# Editing an antibody against a ribbon-helix-helix protein

The surface this antibody covers is largely helical, with aromatic and aliphatic side chains set among charged ones, a glutamine-rich loop and a neighbouring stretch of strand. It belongs to a bacterial ribbon-helix-helix domain-containing protein. Every structure and outcome here is computed, and none has been confirmed by experiment.

Target sequence: MPYEQRSLRLDGQRRCLRLEPEFWSMLERIARQEQQALPWLIDRIDRHRQTGQGTGSALRCFVIRYFADRATGQQANRHHKDIV

Starting antibody Fv: VH: QVQLVQSGAEVKKPGASVKVSCKASGYTFTDNYAHWVRQAPGQGLEWMGTINVKDGNPNYAQKFQGRVSMTRDTSTSTVYMELSSLRYEDTAVYYCAREEMREVDDDDYRFNPGADYWGQGTLVTVSS VL: QSVLTQPASVSGSPGQSITISCTGTSSGNFGYLDRSWYQQHPGKAPKLMIYEDNKRPSGVSSRFSGSKSGNTASLTISGLQAEDEADYYCFSRGFNFRSVFGGGTKLTVL

Predicted starting complex, target first:
């Protein structure tokens, strides 16, 4: 129940992935913000995951890092404006 | 034959605005992204932003947010970049470049093959 | 400030192979992002040499190859020729509107 399964074509092969609905929504939002197709985004994350890391783990970690990096960038940008 | 032809050189005073045009030919205009990249004298390339030519949605580099506007006109196959509140450090050659949107399968998966065609550049000089 | 670091210059003799590096910060998700490479001769617009880390556009010599490991991408030019003397820029389609060029590398052919 806490997982949503989706079938995606990645690198010419159909893959079934399970993630919590919240993470699907965040990945879709990232893809829209980046003007990229969701399968492209997932493929890039999966292709570059650490050795031994599962795809679901890589996707969740990416989502967290993406929004953490966005918050850090907004803070740094605001700090620059306030000083200069 | 793919071509990107930019408007001519401009001289502007500090505080003014400049609007550079980039007319495309030889490809399906709307199936592309258009990038704007500038290069100050003796300096490297600086990405300013990208417009999705199909829907007109732009994304700007943080540095230019609030000063840059990127638009397109599908009836003339032309993209535009407008930079306002010009400063001396905005003196640069401004390039447009296209990046093809590719459909690769029935899941609407798109590859981004990079900016393969570039305009000739437009020199914008900001001086008193 | 550039978040993609390239050496300011590299040099080589005709016939040699040279490699230009491009390293993103670990905190910028650059490990997940494709790199592309552009060549620029003086007074000319940039030319795309490599996209998606290691792919060549039609018309680009096979002497140019690209690779990526983690946050570091590399452009390798084999069989160095005089006309390869130019500036080389790496580019990453960054997340969160952080697309960025590296600072550029001047290649001198001695």
């Amino acid at each position: 129940m806490p997982y949503e399964q989706r079938s995606l074509r990645l690198d010419g092969q159909r893959r079934c992935l399970r993630l919590e609905p919240e993470f699907w929504s965040m990945l879709e939002r990232i893809a829209r913000q980046e003007q990229q197709a969701l399968p492209w985004l997932i493929d890039r994350i999966d292709r570059h995951r650490q050795t031994g890391q599962g795809t679901g783990s890589a996707l969740r970690c990416f989502v967290i890092r993406y929004f953490a990096d966005r918050a850090t960038g907004q803070q740094a940008n605001r700090h620059h404006k306030d000083i200069v | 034959q793919v071509q990107l032809v930019q408007s001519g050189a401009e001289v502007k005073k500090p505080g003014a605005s400049v609007k550079v045009s980039c007319k495309a030919s030889g490809y399906t205009f709307t199936d592309n992204y258009a990038h704007w990249v500038r290069q100050a004298p003796g300096q490297g390339l600086e990405w300013m932003g990208t417009i999705n030519v199909k829907d007109g949605n732009p994304n700007y580099a943080q540095k230019f947010q609030g000063r840059v506007s990127m638009t397109r006109d599908t009836s003339t196959s032309t993209v535009y970049m407008e930079l306002s509140s010009l400063r001396y450090e905005d003196t640069a050659v401004y390039y447009c470049a296209r990046e093809e949107m590719r459909e690769v399968d029935d899941d609407d998966y798109r590859f981004n093959p990079g900016a393969d065609y570039w305009g000739q550049g437009t020199l914008v000089t900001v001086s008193s | 400030q550039s978040v993609l670091t390239q050496p300011a210059s590299v040099s080589g003799s005709p016939g040699q192979s040279i490699t230009i590096s491009c390293t993103g910060t670990s905190s910028g998700n650059f490990g997940y992002l494709d790199r592309s490479w552009y060549q620029q001769h003086p007074g000319k617009a940039p030319k795309l040499m490599i996209y998606e880390d290691n792919k060549r556009p039609s018309g680009v010599s096979s002497r140019f190859s690209g690779s990526k490991s983690g946050n570091t991408a590399s452009l390798t030019i084999s069989g160095l020729q005089a006309e390869d003397e130019a500036d080389y820029y790496c580019f990453s389609r960054g997340f969160n509107f952080r697309s960025v060029f590296g600072g550029g590398t001047k290649l001198t052919v001695l």

H: and L: mark the antibody's heavy and light chains, and unprefixed residues are the target's. Numbering is sequential along each chain. Each candidate is compared with the parent, the best design so far.

## L:N96I

Does L:N96I make a better or a worse binder? A worse one, by prediction.

In CDR-L3, L:N96 hydrogen-bonds to Y66 and, through its backbone, to E34, while resting against Y66 and R70. Isoleucine cannot form side-chain hydrogen bonds, a plausible cost, though the candidate yields no reliable pose to inspect.

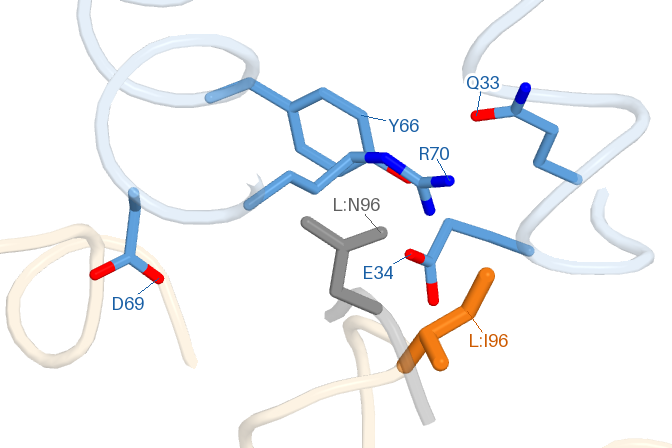
L:N96I near Q33, E34, Y66, D69 and R70, with the old side chain gray, the new one orange and target residues blue. In every panel, a dashed line is a polar contact in that particular model; only those that persist from model to model count as bonds in the text.

## H:Y33N/H:D106E/H:D107L

Is binding gained or reduced with H:Y33N/H:D106E/H:D107L? A gain is predicted, making this the parent.

In CDR-H1, H:N33 keeps the tyrosine's hydrogen bond to the Q35 backbone, and its smaller size may be what lets H:T50 and H:N52 settle against Q35. In CDR-H3, H:E106 newly grazes S7, and H:L107 trades a salt bridge with R14 for a backbone-to-backbone hydrogen bond with R9. No single edit can take the credit.

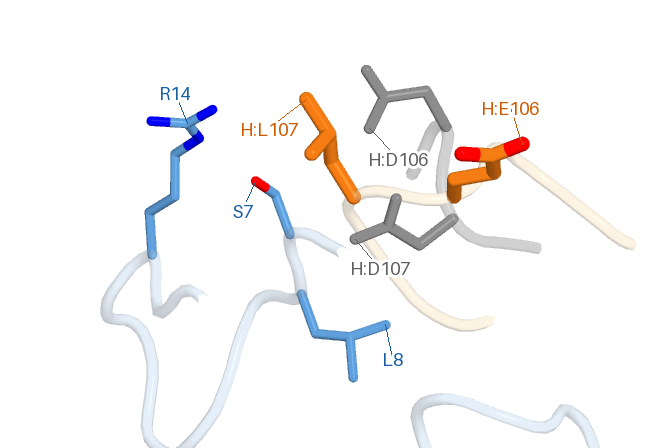
H:D107L and H:D106E near S7, L8 and R14, with the old binder laid onto the new pose.

## H:Y109R/H:N112H/L:F30M

Does H:Y109R/H:N112H/L:F30M push affinity up or down? Predicted affinity goes down.

The parent's H:Y109 lies against A37 and P39, H:N112 hydrogen-bonds to Q36, and L:F30 has no consistent partner. The candidate cannot be placed reliably, so the cause stays open.

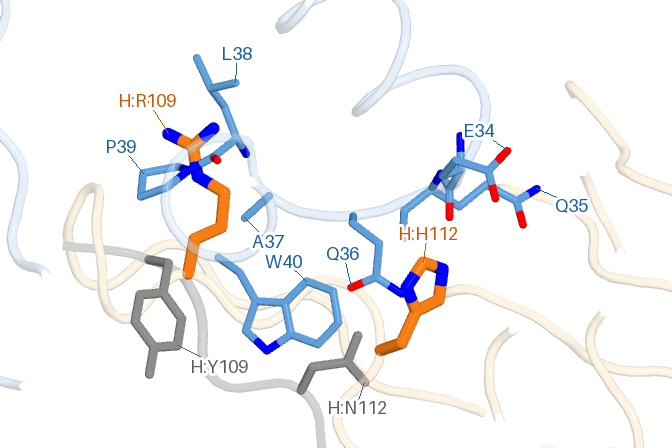
H:Y109R and H:N112H laid onto the parent's pose, beside target residues E34 through W40.

## L:G31A/L:D34Y/L:E52D

Is L:G31A/L:D34Y/L:E52D deleterious to binding? No, it is predicted to be advantageous, and all three edits carry forward.

L:D34 and L:E52 both formed salt bridges with R44. Now L:D52, in CDR-L2, keeps its bridge and joins L:Y34 against W40, while L:A31 loses the glycine's backbone hydrogen bond to H48. Perhaps one acid satisfies R44, freeing the other position for aromatic packing.

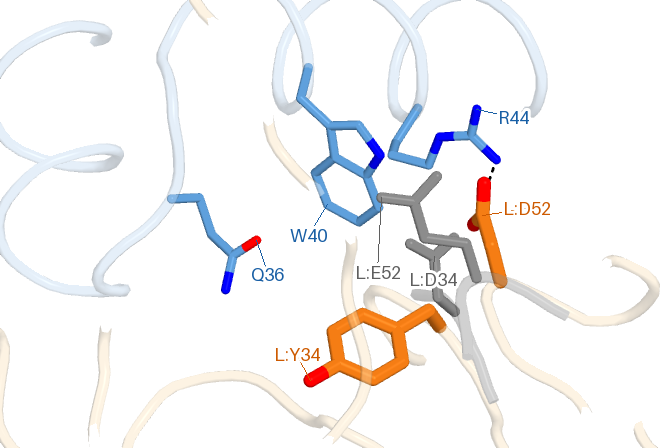
L:E52D and L:D34Y beside Q36, W40 and R44.

## H:D108V/L:D52E/L:N96G

Does the antibody bind better with H:D108V/L:D52E/L:N96G? No, modelled binding is far worse.

In a different pose, H:V108 meets A37 where the aspartate met R9, and L:E52 loses both W40 and R44. L:G96 keeps only the backbone bond to E34, giving up Y66, D69 and R70. Any of these changes could contribute.

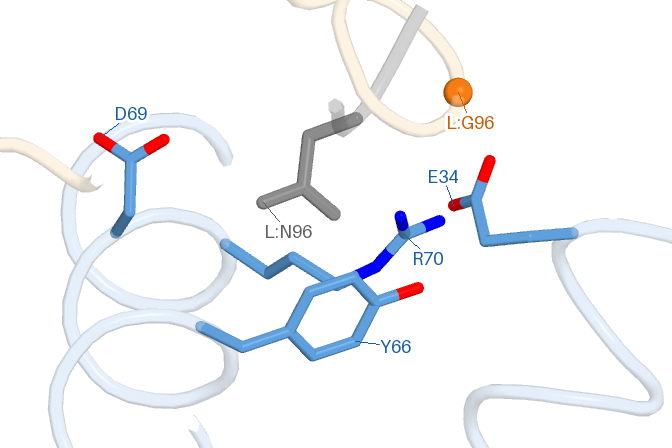
L:N96G, one of the three edits, near E34, Y66, D69 and R70.

## L:N96G

Does L:N96G alone weaken or strengthen the association? It weakens it in the prediction.

The backbone bond to E34 survives, but the hydrogen bonds to Y66, D69 and R70 disappear, along with the packing. Since isoleucine also fared worse, asparagine's polar amide seems to matter here.

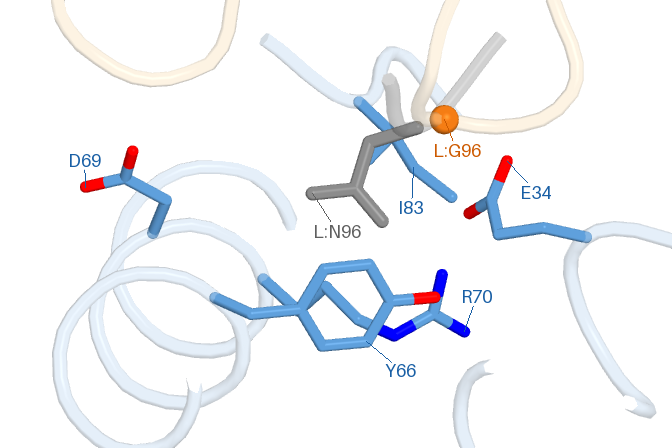
L:N96G among E34, Y66, D69, R70 and I83.

## L:F30M

Is the antibody a better or a worse binder with L:F30M? A better one, as computed, and it becomes the parent.

In CDR-L1, the parent's L:F30 touches F62, whereas methionine finds no lasting contact. The pose shifts: H:N33 packs against Q35, H:N57 bonds to the R32 backbone, and H:N59 switches from Q33 and Q35 to E34. The benefit appears to be indirect.

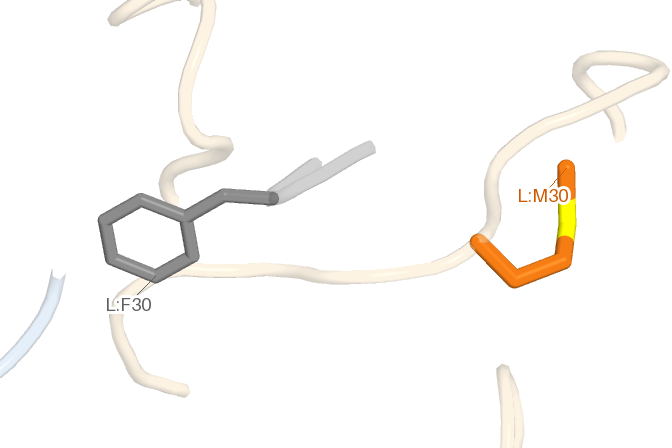
L:F30M, with the old binder laid onto the new pose.

## H:Y109R

Is binding gained or reduced with H:Y109R? Predicted binding is greatly reduced.

Tyrosine covers A37 and P39, while arginine holds on to nothing, and the shifted pose loses contacts with Q35 and R32. A flat ring probably suits this nonpolar patch better than a flexible, charged chain.

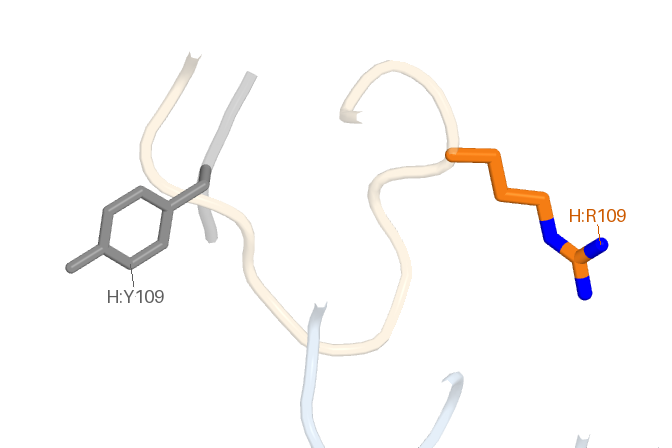
H:Y109R, with the old binder superimposed on the new pose.

## H:N59Y/H:F111L/H:P113I

Which way does H:N59Y/H:F111L/H:P113I move affinity? Sharply down, according to the prediction.

In the parent, H:N59 hydrogen-bonds to E34, H:F111 covers Q36, A37 and W40, and H:P113 also leans on W40. The edits may spoil that fit, but no trustworthy pose emerges to show how.

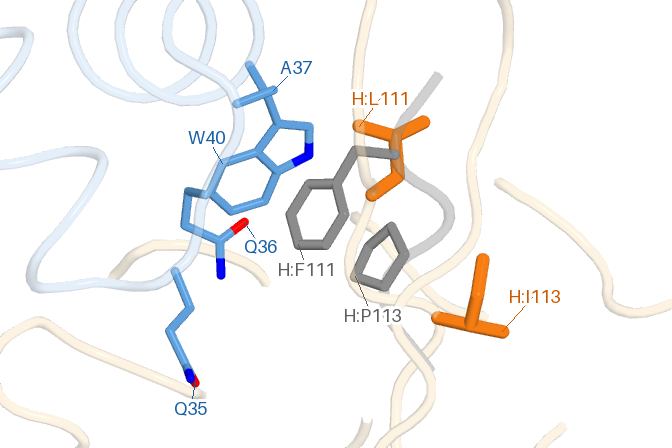
H:F111L and H:P113I near Q35, Q36, A37 and W40.

## H:D55P/L:Y32L/L:R93G

Does H:D55P/L:Y32L/L:R93G harm binding? Yes, it is predicted to be strongly deleterious.

H:D55 and L:Y32 only brush R32 and H48, respectively, whereas L:R93 grips E34 with a salt bridge and a hydrogen bond to its backbone. Losing that grip is a reasonable suspect, but the edits come together and the candidate's pose is uncertain.

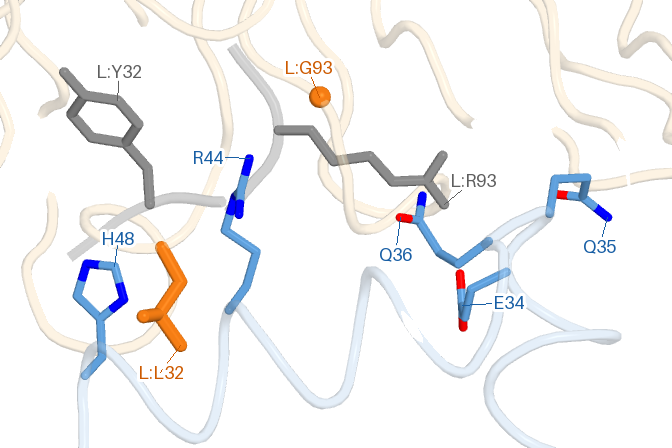
L:Y32L and L:R93G laid onto the parent's pose, near E34, Q35, Q36, R44 and H48.

## H:M101L/L:Y34D/L:D52E

Does H:M101L/L:Y34D/L:D52E improve binding? No, it is expected to be far worse.

H:M101 lies along Q35, Q36 and A37, where branched leucine might fit poorly. The light-chain reversions alter the partners of W40 and R44. With no dependable pose and three edits at once, these effects cannot be separated.

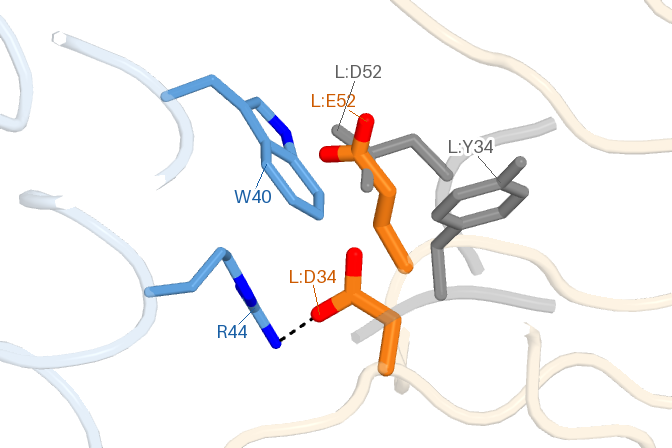
L:Y34D and L:D52E beside W40 and R44.

## H:D105K

Does H:D105K loosen or strengthen the association? It greatly weakens the modelled association.

Neither residue steadily touches the target, so direct contacts do not explain this. The pose shifts, and H:N33 and H:T50 lose Q35. Reversing the charge may reshape CDR-H3 or sit badly with the target's arginines.

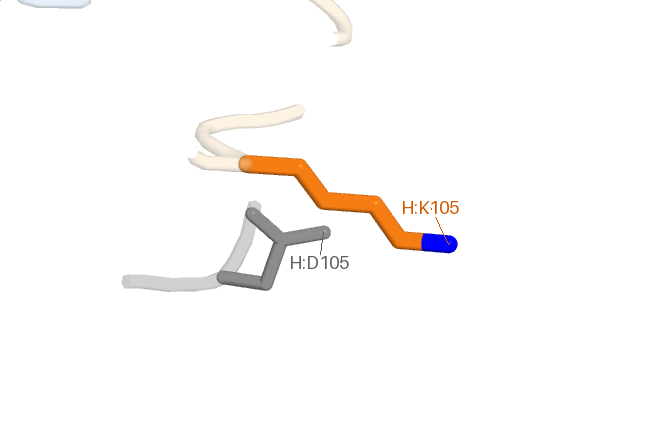
H:D105K, with the old binder laid onto the new pose.

## H:L107D

Does H:L107D give a better or a worse binder? A far worse one, computationally.

Leucine lightly touches S7, L8, R9 and P39. The restored aspartate only skims R9, without recovering its original bridge to R14, and the contacts around Q35 rearrange. Even light contact from leucine may help position the loop.

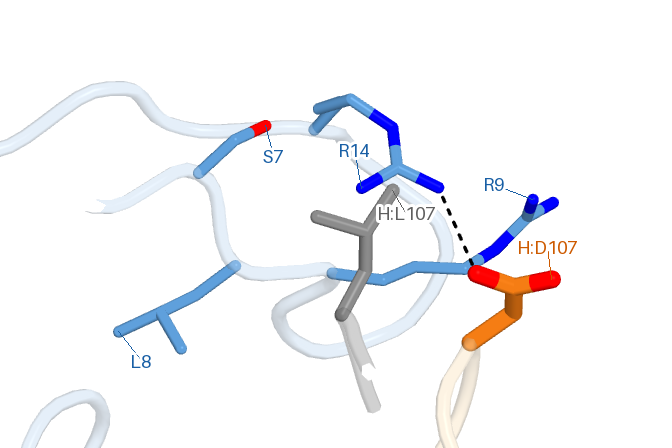
H:L107D beside S7, L8, R9 and R14.

## H:N33T

Does H:N33T add to binding or reduce it? The prediction is a reduction.

Asparagine packs against Q35 and bonds to its backbone, while threonine merely grazes E34 and Q35. New hydrogen bonds form in the shifted pose, but H:T50 and H:N57 lose their holds. Threonine may lack the reach that asparagine and tyrosine both have.

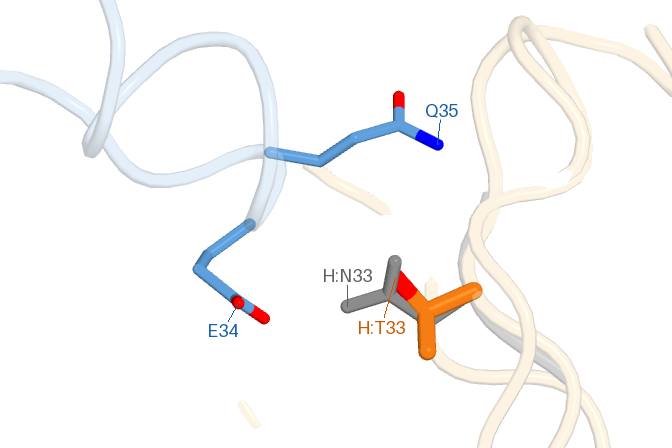
H:N33T near E34 and Q35, with the old binder laid onto the new pose.

## H:L107G

Does H:L107G send affinity up or down? Computed affinity falls steeply.

Of leucine's light contacts, glycine retains only R9, and the pose shifts again. With aspartate also faring badly, the missing hydrophobic side chain is a likelier explanation than unwanted charge alone.

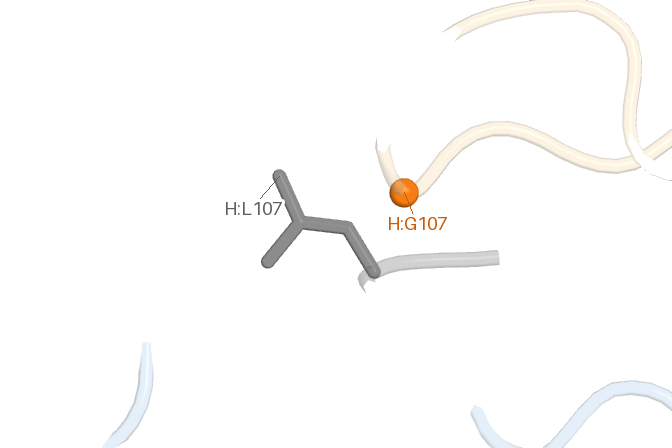
H:L107G, with the old binder superimposed on the new pose.

## H:I51Y/H:N59L/H:D108Y

Is H:I51Y/H:N59L/H:D108Y deleterious? Yes, predicted binding suffers.

In CDR-H2, H:L59 swaps the hydrogen bond to E34 for packing against R70, and H:Y51 loses a faint contact with Q35. H:Y108 brushes A37 instead of R9 and P39. The shifted pose gains a salt bridge from L:R98 to D69, apparently too little to offset losses at E34 and Q35.

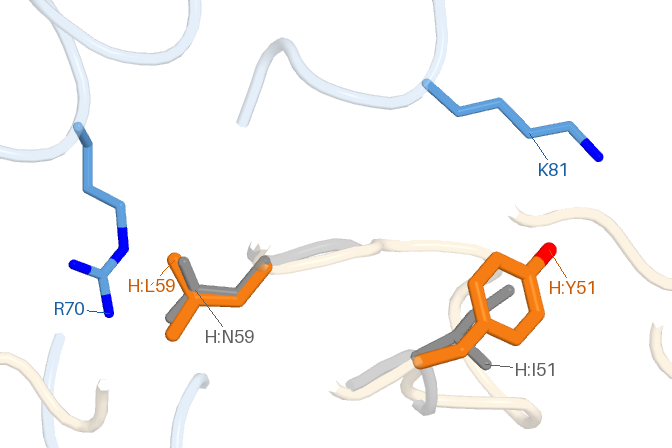
H:N59L and H:I51Y with R70 and K81, the old binder laid onto the new pose.

## H:N112H

Does the antibody bind better with H:N112H? Yes, better in the prediction, and the edit is kept.

Neither this parent's asparagine nor the histidine makes a stable target contact. Elsewhere in CDR-H3, H:E103 gains packing against A37 and a hydrogen bond to the L38 backbone, and H:E106 meets R6. Histidine may favor a loop shape that presents these residues.

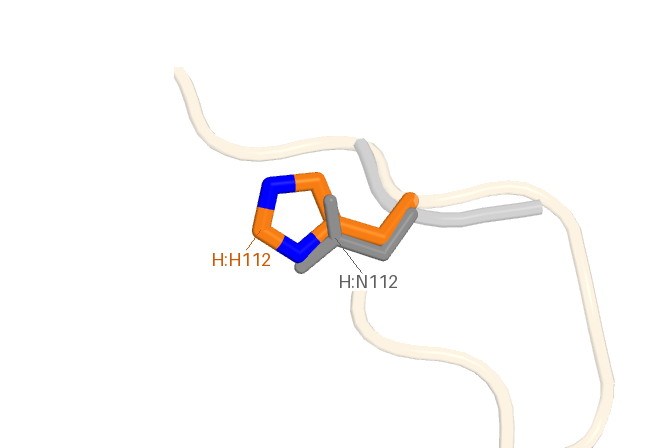
A close-up of H:N112H.

## What this target wants

The best design carries H:Y33N/H:D106E/H:D107L/H:N112H and L:F30M/L:G31A/L:D34Y/L:E52D. It is predicted to bind far better than the start, with a confidently modelled interface.

Final sequence: VH: QVQLVQSGAEVKKPGASVKVSCKASGYTFTDNNAHWVRQAPGQGLEWMGTINVKDGNPNYAQKFQGRVSMTRDTSTSTVYMELSSLRYEDTAVYYCAREEMREVDELDYRFHPGADYWGQGTLVTVSS VL: QSVLTQPASVSGSPGQSITISCTGTSSGNMAYLYRSWYQQHPGKAPKLMIYDDNKRPSGVSSRFSGSKSGNTASLTISGLQAEDEADYYCFSRGFNFRSVFGGGTKLTVL

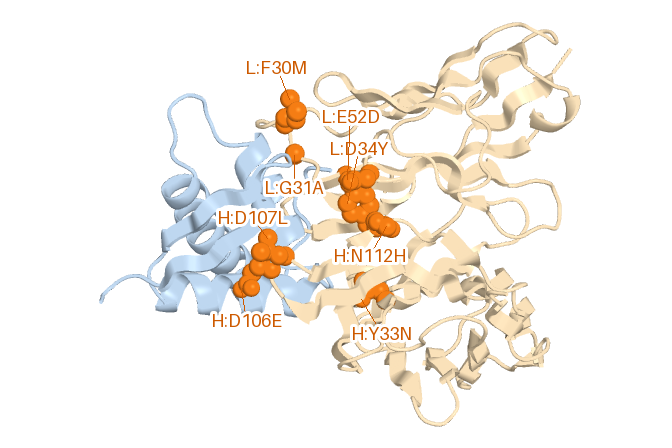
The final complex, with the target pale blue, the binder pale orange and side chains that differ from the start as orange spheres.

The predictions favor polar partners around E34 and Q35: asparagines at H:33, H:57 and H:59, and arginine at L:93. From Q36 to W40 they favor aromatic and nonpolar cover from H:M101, H:Y109, H:F111, H:P113 and L:Y34.

On the strands, hydrophobic H:L107 lies against S7, L8 and R14, while acidic H:E106 pairs with R6. On the helices, L:L33, L:F95 and L:F97 cover the patch around L41 and F62, and L:D52 pairs with R44. Near the target's C-terminus, L:N96 now bonds to the I83 backbone and L:R98 bridges to D82.

Single edits argue against arginine at H:109, aspartate or glycine at H:107, lysine at H:105, threonine at H:33, and isoleucine or glycine at L:96. The case against disturbing H:M101, H:F111, H:P113 or L:R93 rests only on combined edits. The predictions also favor L:M30 and H:H112, which lack steady target contacts and first appear in a losing candidate, so a failed combination is worth taking apart.